# Nanobody substitutions against an Actinomadura lipoyl domain-containing protein

The target is a lipoyl domain-containing protein from Actinomadura, possibly a single domain of it: MESALVPLVVPQLGTAMDEVAVSRWLVQVGDAVRRGDPVVEIEAAKATSELEAPVDGVVTAIHVAEDAEIEVGQLLAEFEDRS

The starting nanobody, numbered sequentially like the target, is: DVQLVESGGGLVQAGGSLRLSCAASGFTDDNYIMYWGRQAPGKGREWVSGILISSGATAYASSVKGRFTISRDNAKNTLYLQMNNLKPEDTALYYCVKVPLDYYDDYASASDYAYWGQGTQVTVSS

Predicted structure:
Amino acid sequence: MESALVPLVVPQLGTAMDEVAVSRWLVQVGDAVRRGDPVVEIEAAKATSELEAPVDGVVTAIHVAEDAEIEVGQLLAEFEDRS
Amino acid sequence: DVQLVESGGGLVQAGGSLRLSCAASGFTDDNYIMYWGRQAPGKGREWVSGILISSGATAYASSVKGRFTISRDNAKNTLYLQMNNLKPEDTALYYCVKVPLDYYDDYASASDYAYWGQGTQVTVSS
């Protein structure tokens, strides 16, 4: 692995992580992003949160479909760092 | 510097078992995820299993749930993947990755953000 790949994983969103799911993707593979851009909406406990791009770069993989249940630490996406 | 070195791969017949190790050094934090990924020839990378180090919480891809078990030995700074009931479709280069969970608090390059092992080959024959 010589490219600077950066994973986005599910963070701890609160004390209760039951029934956490991807609500929708705000980006697709191939999109350019800036660090801090919202990339995915996560629904937990009837609330939504947006996770942000960890780097300036390009989305190289999306591993989880919309509406899929997810767990803390699960890999959601990968980015190639172009910063 | 964090270094990740995988071992334990090899050739095994379908239905067999292997235990992979990922020896980690240079850890200075306790708020991170480690995961196993795999990549078969000509295919994309697949996330296999992860563990949140602070709590010990684990997660698995559906294709391996019930067959693979991720674990760690904090005293040895070693991550394990116990692989049982192996199938030919499990053939891949298996690698470990360390991901700090404090990404949003610091500006860091990708090399400071995630660390990748070089991988260990698992080949499952029918």
């Amino acid at each position: 692995m010589e490219s600077a790949l950066v994973p986005l994983v599910v963070p701890q969103l609160g004390t209760a992580m039951d029934e956490v799911a991807v609500s929708r993707w705000l980006v697709q593979v191939g999109d350019a992003v800036r660090r801090g851009d919202p990339v995915v909406e996560i629904e937990a406990a009837k609330a939504t949160s947006e996770l942000e791009a960890p780097v300036d770069g390009v989305v190289t993989a999306i591993h989880v479909a919309e509406d899929a249940e997810i767990e803390v630490g699960q890999l959601l996406a990968e980015f190639e760092d172009r910063s | 510097d964090v270094q990740l070195v995988e071992s334990g791969g090899g050739l095994v017949q379908a239905g067999g078992s292997l235990r992979l190790s990922c020896a980690a050094s240079g850890f200075t934090d306790d708020n991170y995820i480690m995961y196993w990924g795999r990549q078969a020839p000509g295919k994309g990378r697949e996330w296999v299993s992860g563990i949140l180090i602070s709590s010990g919480a684990t997660a698995y891809a559906s294709s391996v749930k019930g067959r693979f078990t991720i674990s760690r030995d904090n005293a040895k700074n070693t991550l394990y993947l116990q692989m049982n009931n192996l199938k030919p479709e499990d053939t891949a280069l298996y690698y470990c990755v360390k991901v700090p969970l404090d990404y949003y608090d610091d500006y860091a390059s990708a090399s400071d953000y995630a660390y990748w092992g070089q991988g260990t080959q698992v080949t499952v024959s029918s």

All structures and binding effects here are model predictions, and none is measured.

1. As for tyrosine 107 to glutamine in CDR3, the binder is predicted to bind about as well as before. Either side chain only grazes target Arg35, so the ring appears to contribute little here. Binder Arg45 loses target Met1 and binder Ala110 loses target Asp81, without evident cost. The starting sequence remains the working design.

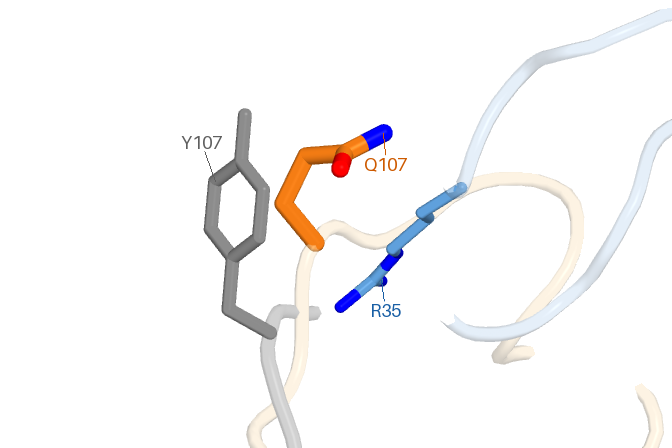
Tyrosine 107 to glutamine beside target Arg35, with the old side chain gray, the new one orange and target residues blue. Only one of the repeated predictions is pictured each time, with dashes for its possible hydrogen bonds; only those that persist from model to model count as bonds in the text.

2. Judged against the working design, leucine 52 to valine in CDR2 improves predicted binding. Leucine only brushes target Gln12 and Val72, whereas valine settles against Val72, suggesting that a compact hydrophobic group fits better. The pose also shifts: binder Trp116 gains target Pro7, while binder Tyr113 loses it and binder Ala110 loses its hydrogen bond to target Asp81. Val52 is carried forward.

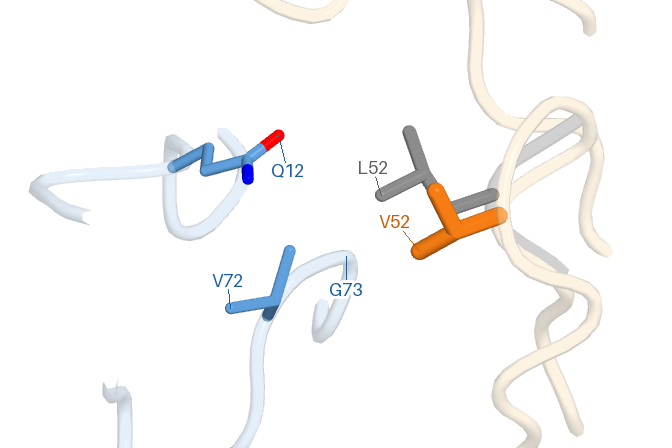
Leucine 52 to valine near target Gln12, Val72 and Gly73.

3. With glycine 50 to threonine in CDR2 and alanine 110 to isoleucine in CDR3, the modelled grip is tighter. Threonine fills a previously idle position, resting on target Gly73 and hydrogen-bonding to its backbone. Isoleucine lies against target Val6, Val55 and Asp81, where alanine only skimmed the valines. Binder Tyr107 and Tyr113 gain hydrogen bonds to the target backbone, although Val52 loosens. This variant cannot apportion the credit, and both substitutions are kept.

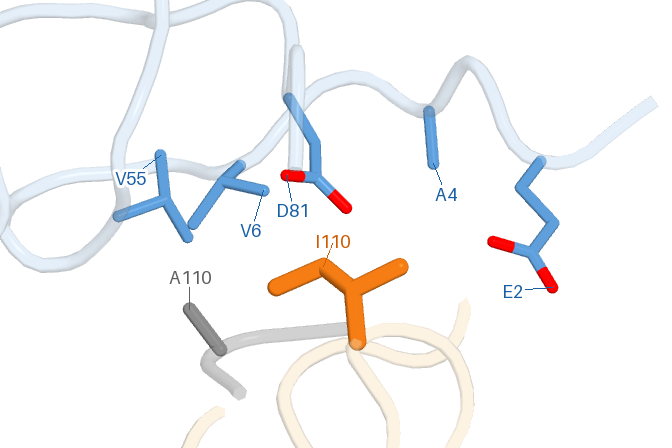
Alanine 110 to isoleucine near target Val6, Val55 and Asp81, with the old binder laid onto the new pose.

4. Reverting isoleucine 110 to alanine leaves predicted binding about the same. Alanine gives up target Val6 and Val55 but still meets Asp81, now with a backbone hydrogen bond. The larger side chain seems dispensable, which points to Thr50 as the source of the previous gain. The working design retains Ile110.

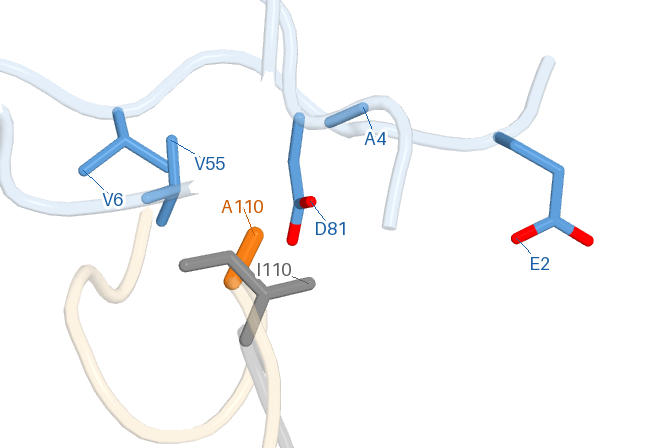
Isoleucine 110 to alanine near target Val6, Val55 and Asp81.

5. Against the working design, tyrosine 107 to tryptophan diminishes computed binding. Tyrosine here hydrogen-bonds to the backbone of target Pro54, while tryptophan instead leans on target Arg35 and Glu52. Binder Tyr104 gains target Pro11, but binder Tyr113 loses Pro54. Variant 4 also loses the hydrogen bond without penalty, so rearrangement around the larger ring is the likelier cause. Tyr107 stays.

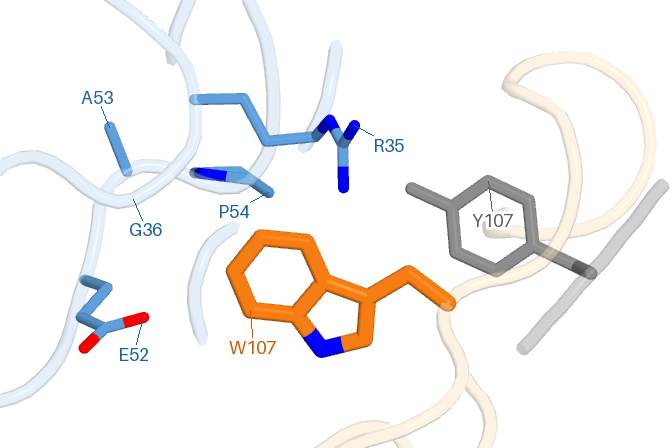
Tyrosine 107 to tryptophan near target Arg35, Glu52 and Pro54, with the old binder laid onto the new pose.

6. The variant combining tyrosine 35 to glutamine in CDR1, valine 52 to isoleucine and tyrosine 103 to tryptophan in CDR3 has a far looser predicted grip. Beforehand, Tyr35 lightly meets target Pro7, Val9 and Leu75, Val52 grazes target Val72, and Tyr103 rests on target Leu8 and Pro11. The model cannot place the variant reliably, so no single substitution can be blamed. None is kept.

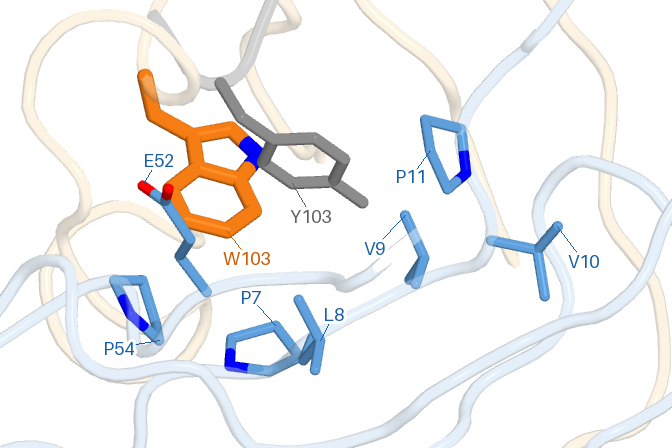
Tyrosine 103 to tryptophan near target Leu8 and Pro11, with the variant laid onto the earlier pose.

7. As for valine 97 to glutamate in CDR3, the binder is expected to bind far worse. Valine sits at the fringe of target Pro7, and the variant has no dependable placement. Losing so light a contact hardly explains this, but a charge in nonpolar surroundings may be costly. Val97 stays.

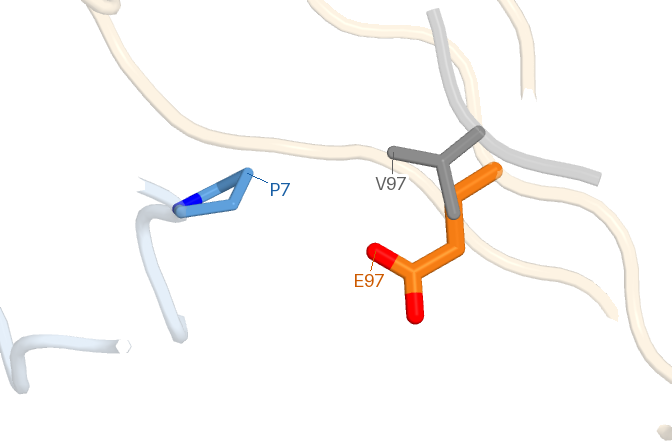
Valine 97 to glutamate beside target Pro7.

8. Together, isoleucine 33 to valine in CDR1, alanine 57 to serine in CDR2 and isoleucine 110 to alanine improve predicted binding. Val33 meets target Val9 and Gly73 more lightly than isoleucine does, position 57 stays clear of the target, and Ala110 gives up target Val6, Val55 and Asp81. Binder Val52 regains target Val72, while Tyr103 and Tyr113 lose contacts. These mostly lighter contacts do not explain the gain. All three substitutions enter the working design.

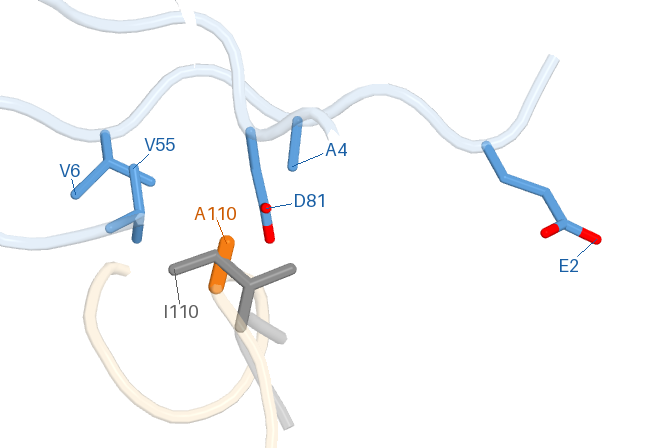
Isoleucine 110 to alanine near target Val6, Val55 and Asp81.

9. With alanine 59 to threonine in CDR2 and tyrosine 103 to phenylalanine, the modelled grip is looser. Position 59 meets target Glu71 either way, but phenylalanine lacks tyrosine's contact with target Pro54. The hydroxyl may help position the ring, though its effect is not isolated. Neither substitution is kept.

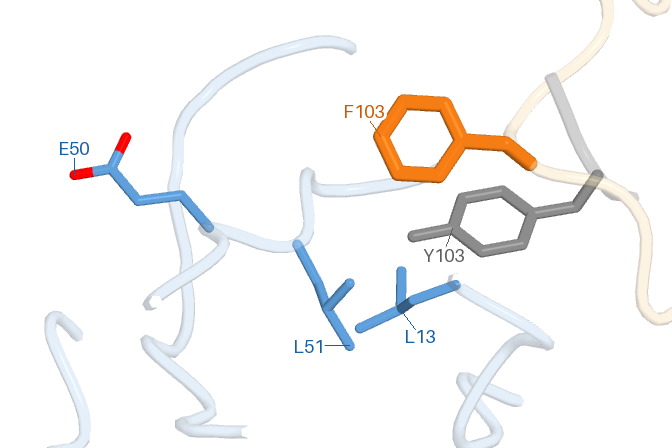
Tyrosine 103 to phenylalanine near target Leu13, Glu50 and Leu51, with the old binder laid onto the new pose.

10. As for valine 52 to leucine with alanine 110 to isoleucine, predicted binding ends up far worse. Leucine still meets target Val72, and isoleucine adds target Val55 and Asp81, so the contacts do not account for the drop. Variants 2 and 4 make leucine the likelier cause, but they test different backgrounds. The working design stands.

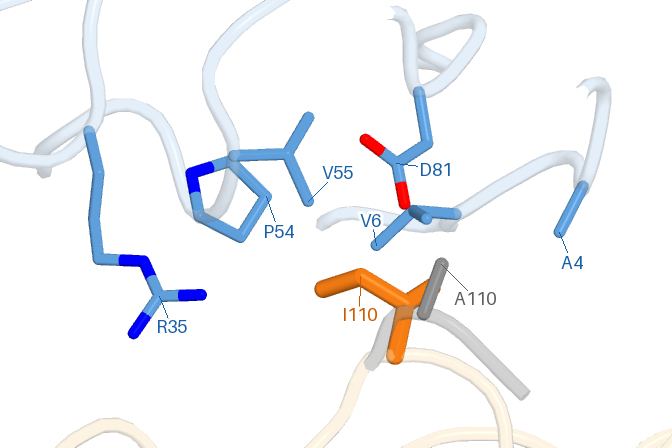
Alanine 110 to isoleucine near target Val55 and Asp81.

11. Judged against the working design, tyrosine 35 to isoleucine greatly diminishes computed binding. The ring spans target Pro7, Val9 and Leu75, whereas isoleucine only just reaches Val9. Hydrophobicity alone seems insufficient, as this patch probably needs the ring's reach and flat face. Tyr35 stays.

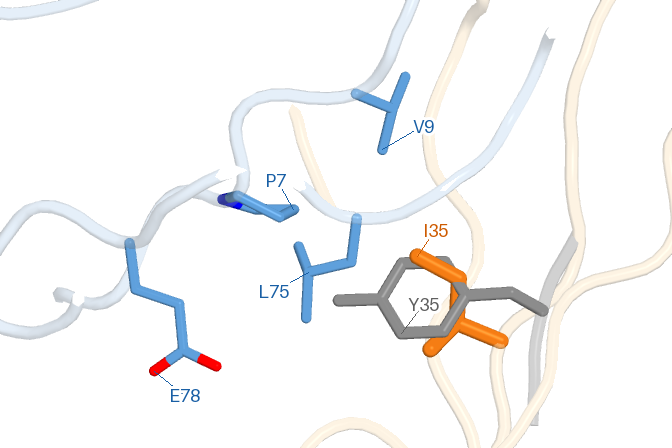
Tyrosine 35 to isoleucine near target Pro7, Val9 and Leu75.

12. Combining tyrosine 35 to tryptophan with aspartate 105 to tyrosine and tyrosine 113 to leucine, both in CDR3, makes the predicted grip far looser. Of the original residues, Tyr35 covers its hydrophobic patch, Asp105 has no lasting contact and Tyr113 grazes target Pro54. No trustworthy pose emerges. Tryptophan may overfill the patch, but the other substitutions could be responsible. All are dropped.

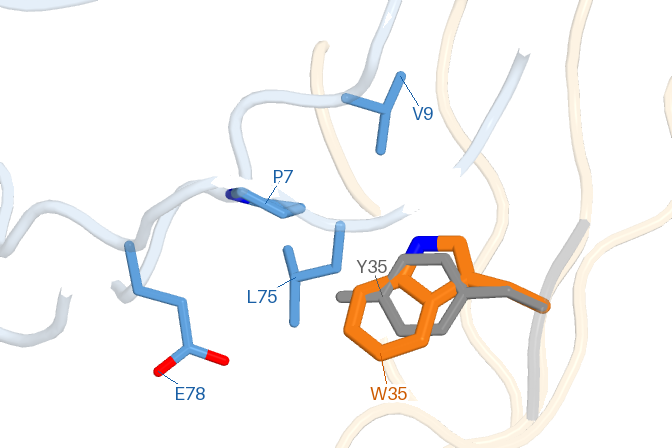
Tyrosine 35 to tryptophan near target Pro7, Val9 and Leu75, with the variant laid onto the earlier pose.

13. Reverting threonine 50 to glycine leaves the binder binding worse in the model. Both the packing and the backbone hydrogen bond at target Gly73 disappear, and a new backbone bond from binder Tyr107 to target Arg35 does not compensate. Glycine leaves the target's main chain exposed, which plausibly suits a short hydroxyl-bearing partner. Thr50 stays.

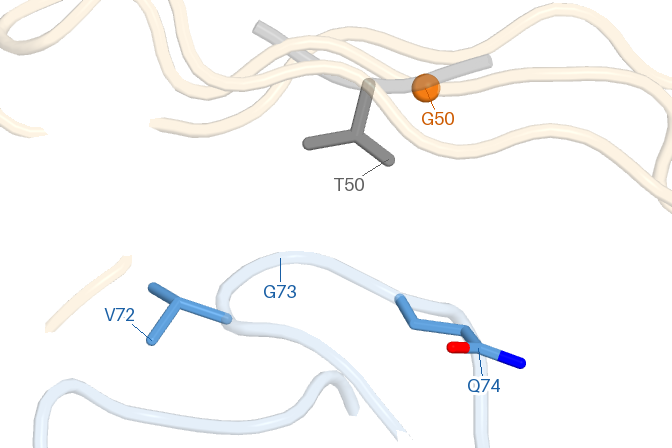
Threonine 50 to glycine near target Val72, Gly73 and Gln74.

14. Against the working design, valine 99 to threonine in CDR3 improves predicted binding. Threonine, similar in shape but more polar, keeps target Pro7 and releases Val9. Binder Arg45 gains a backbone hydrogen bond with target His63, and binder Tyr103 gains target Val6, so the benefit may be indirect. Thr99 is carried forward.

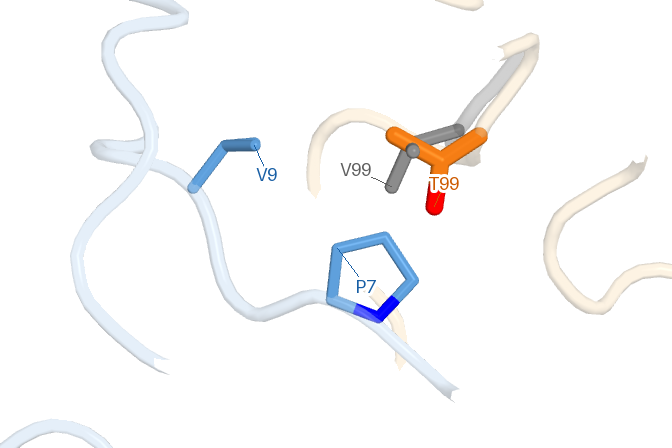
Valine 99 to threonine beside target Pro7 and Val9.

15. With threonine 50 to glutamate, leucine 101 to proline in CDR3 and tyrosine 113 to threonine, the expected grip is far looser. The variant replaces the binder's partners for target Gly73 (Thr50) and Pro11 (Leu101), while Tyr113 has no steady contact to lose. Its placement is too uncertain to interpret. Glutamate may fit poorly against the backbone, or proline may distort the loop. None is kept.

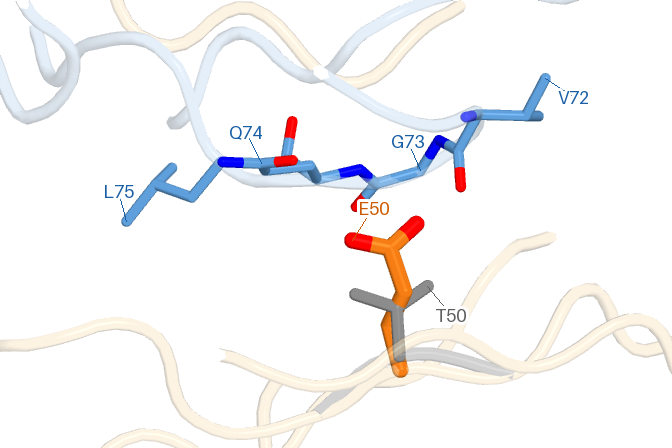
Threonine 50 to glutamate near target Gly73 and Gln74, with the variant laid onto the earlier pose.

16. As for valine 33 to leucine, the binder is predicted to bind far worse. Valine sits against target Val9, whereas leucine only skims Val9 and Gly73. Binder Arg45 loses its bond with target His63, although Ala110 gains target Asp81. Since both isoleucine and valine are tolerated, branching close to the backbone may matter. Val33 stays.

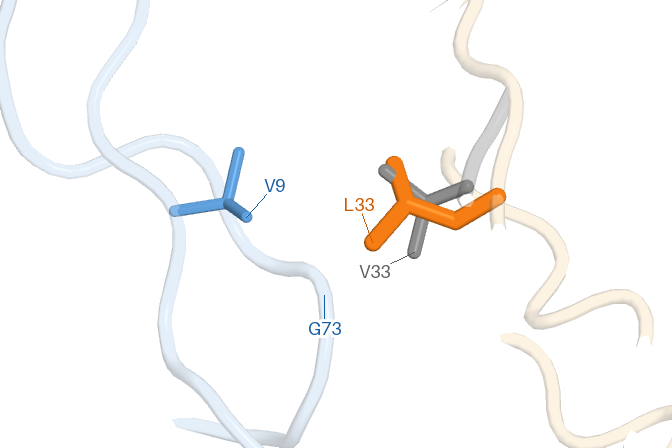
Valine 33 to leucine near target Val9 and Gly73.

17. Judged against the working design, leucine 101 to phenylalanine diminishes computed binding. The ring keeps target Pro11 and adds Gln12 and Val72. Binder Thr99 regains target Val9, but Val33 loses it and Tyr103 loses target Val6, suggesting that the extra bulk unseats neighboring residues. Leu101 stays.

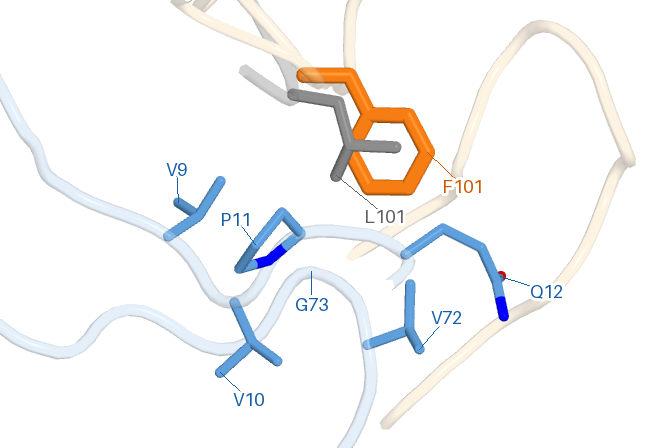
Leucine 101 to phenylalanine near target Pro11, Gln12 and Val72.

The best design is variant 14, which carries Val33, Thr50, Val52, Ser57 and Thr99. It has a confidently modelled interface and is predicted to bind far better than the start: DVQLVESGGGLVQAGGSLRLSCAASGFTDDNYVMYWGRQAPGKGREWVSTIVISSGSTAYASSVKGRFTISRDNAKNTLYLQMNNLKPEDTALYYCVKTPLDYYDDYASASDYAYWGQGTQVTVSS

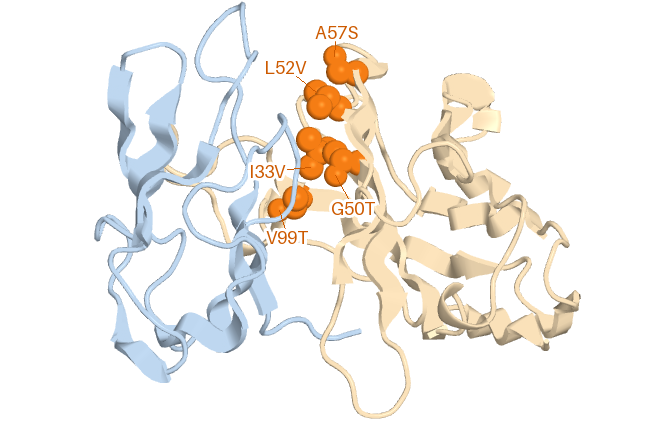
The final complex, with the target pale blue, the binder pale orange and side chains that differ from the start as orange spheres.

The predictions favor a binder that covers the target's hydrophobic surface around Pro7, Val9 and Leu75. Tyrosine at binder position 35 appears central, flanked by valine at 33, threonine at 99 and leucine at 101, which meets target Pro11. Binder Tyr103 and Trp116 combine aromatic packing with hydrogen bonds to the backbone of target Pro7 and Leu5, respectively.

Along the target loop from Glu71 to Leu75, the model prefers compact side chains: threonine at binder position 50 for the Gly73 backbone, and valine at 52 for Val72. Framework residues, never varied here, complete the site. Binder Trp47 lies against target Gln74 and Leu75, while binder Arg45 and Lys65 form salt bridges with target Glu78 and Glu71.

The predictions disfavor leucine at binder positions 33 and 52, isoleucine in place of Tyr35, glycine at 50, a negative charge at 97, and added bulk at 101 or 107. Alanine suffices at 110. Overall, they favor close fit over larger side chains that simply reach more of the target.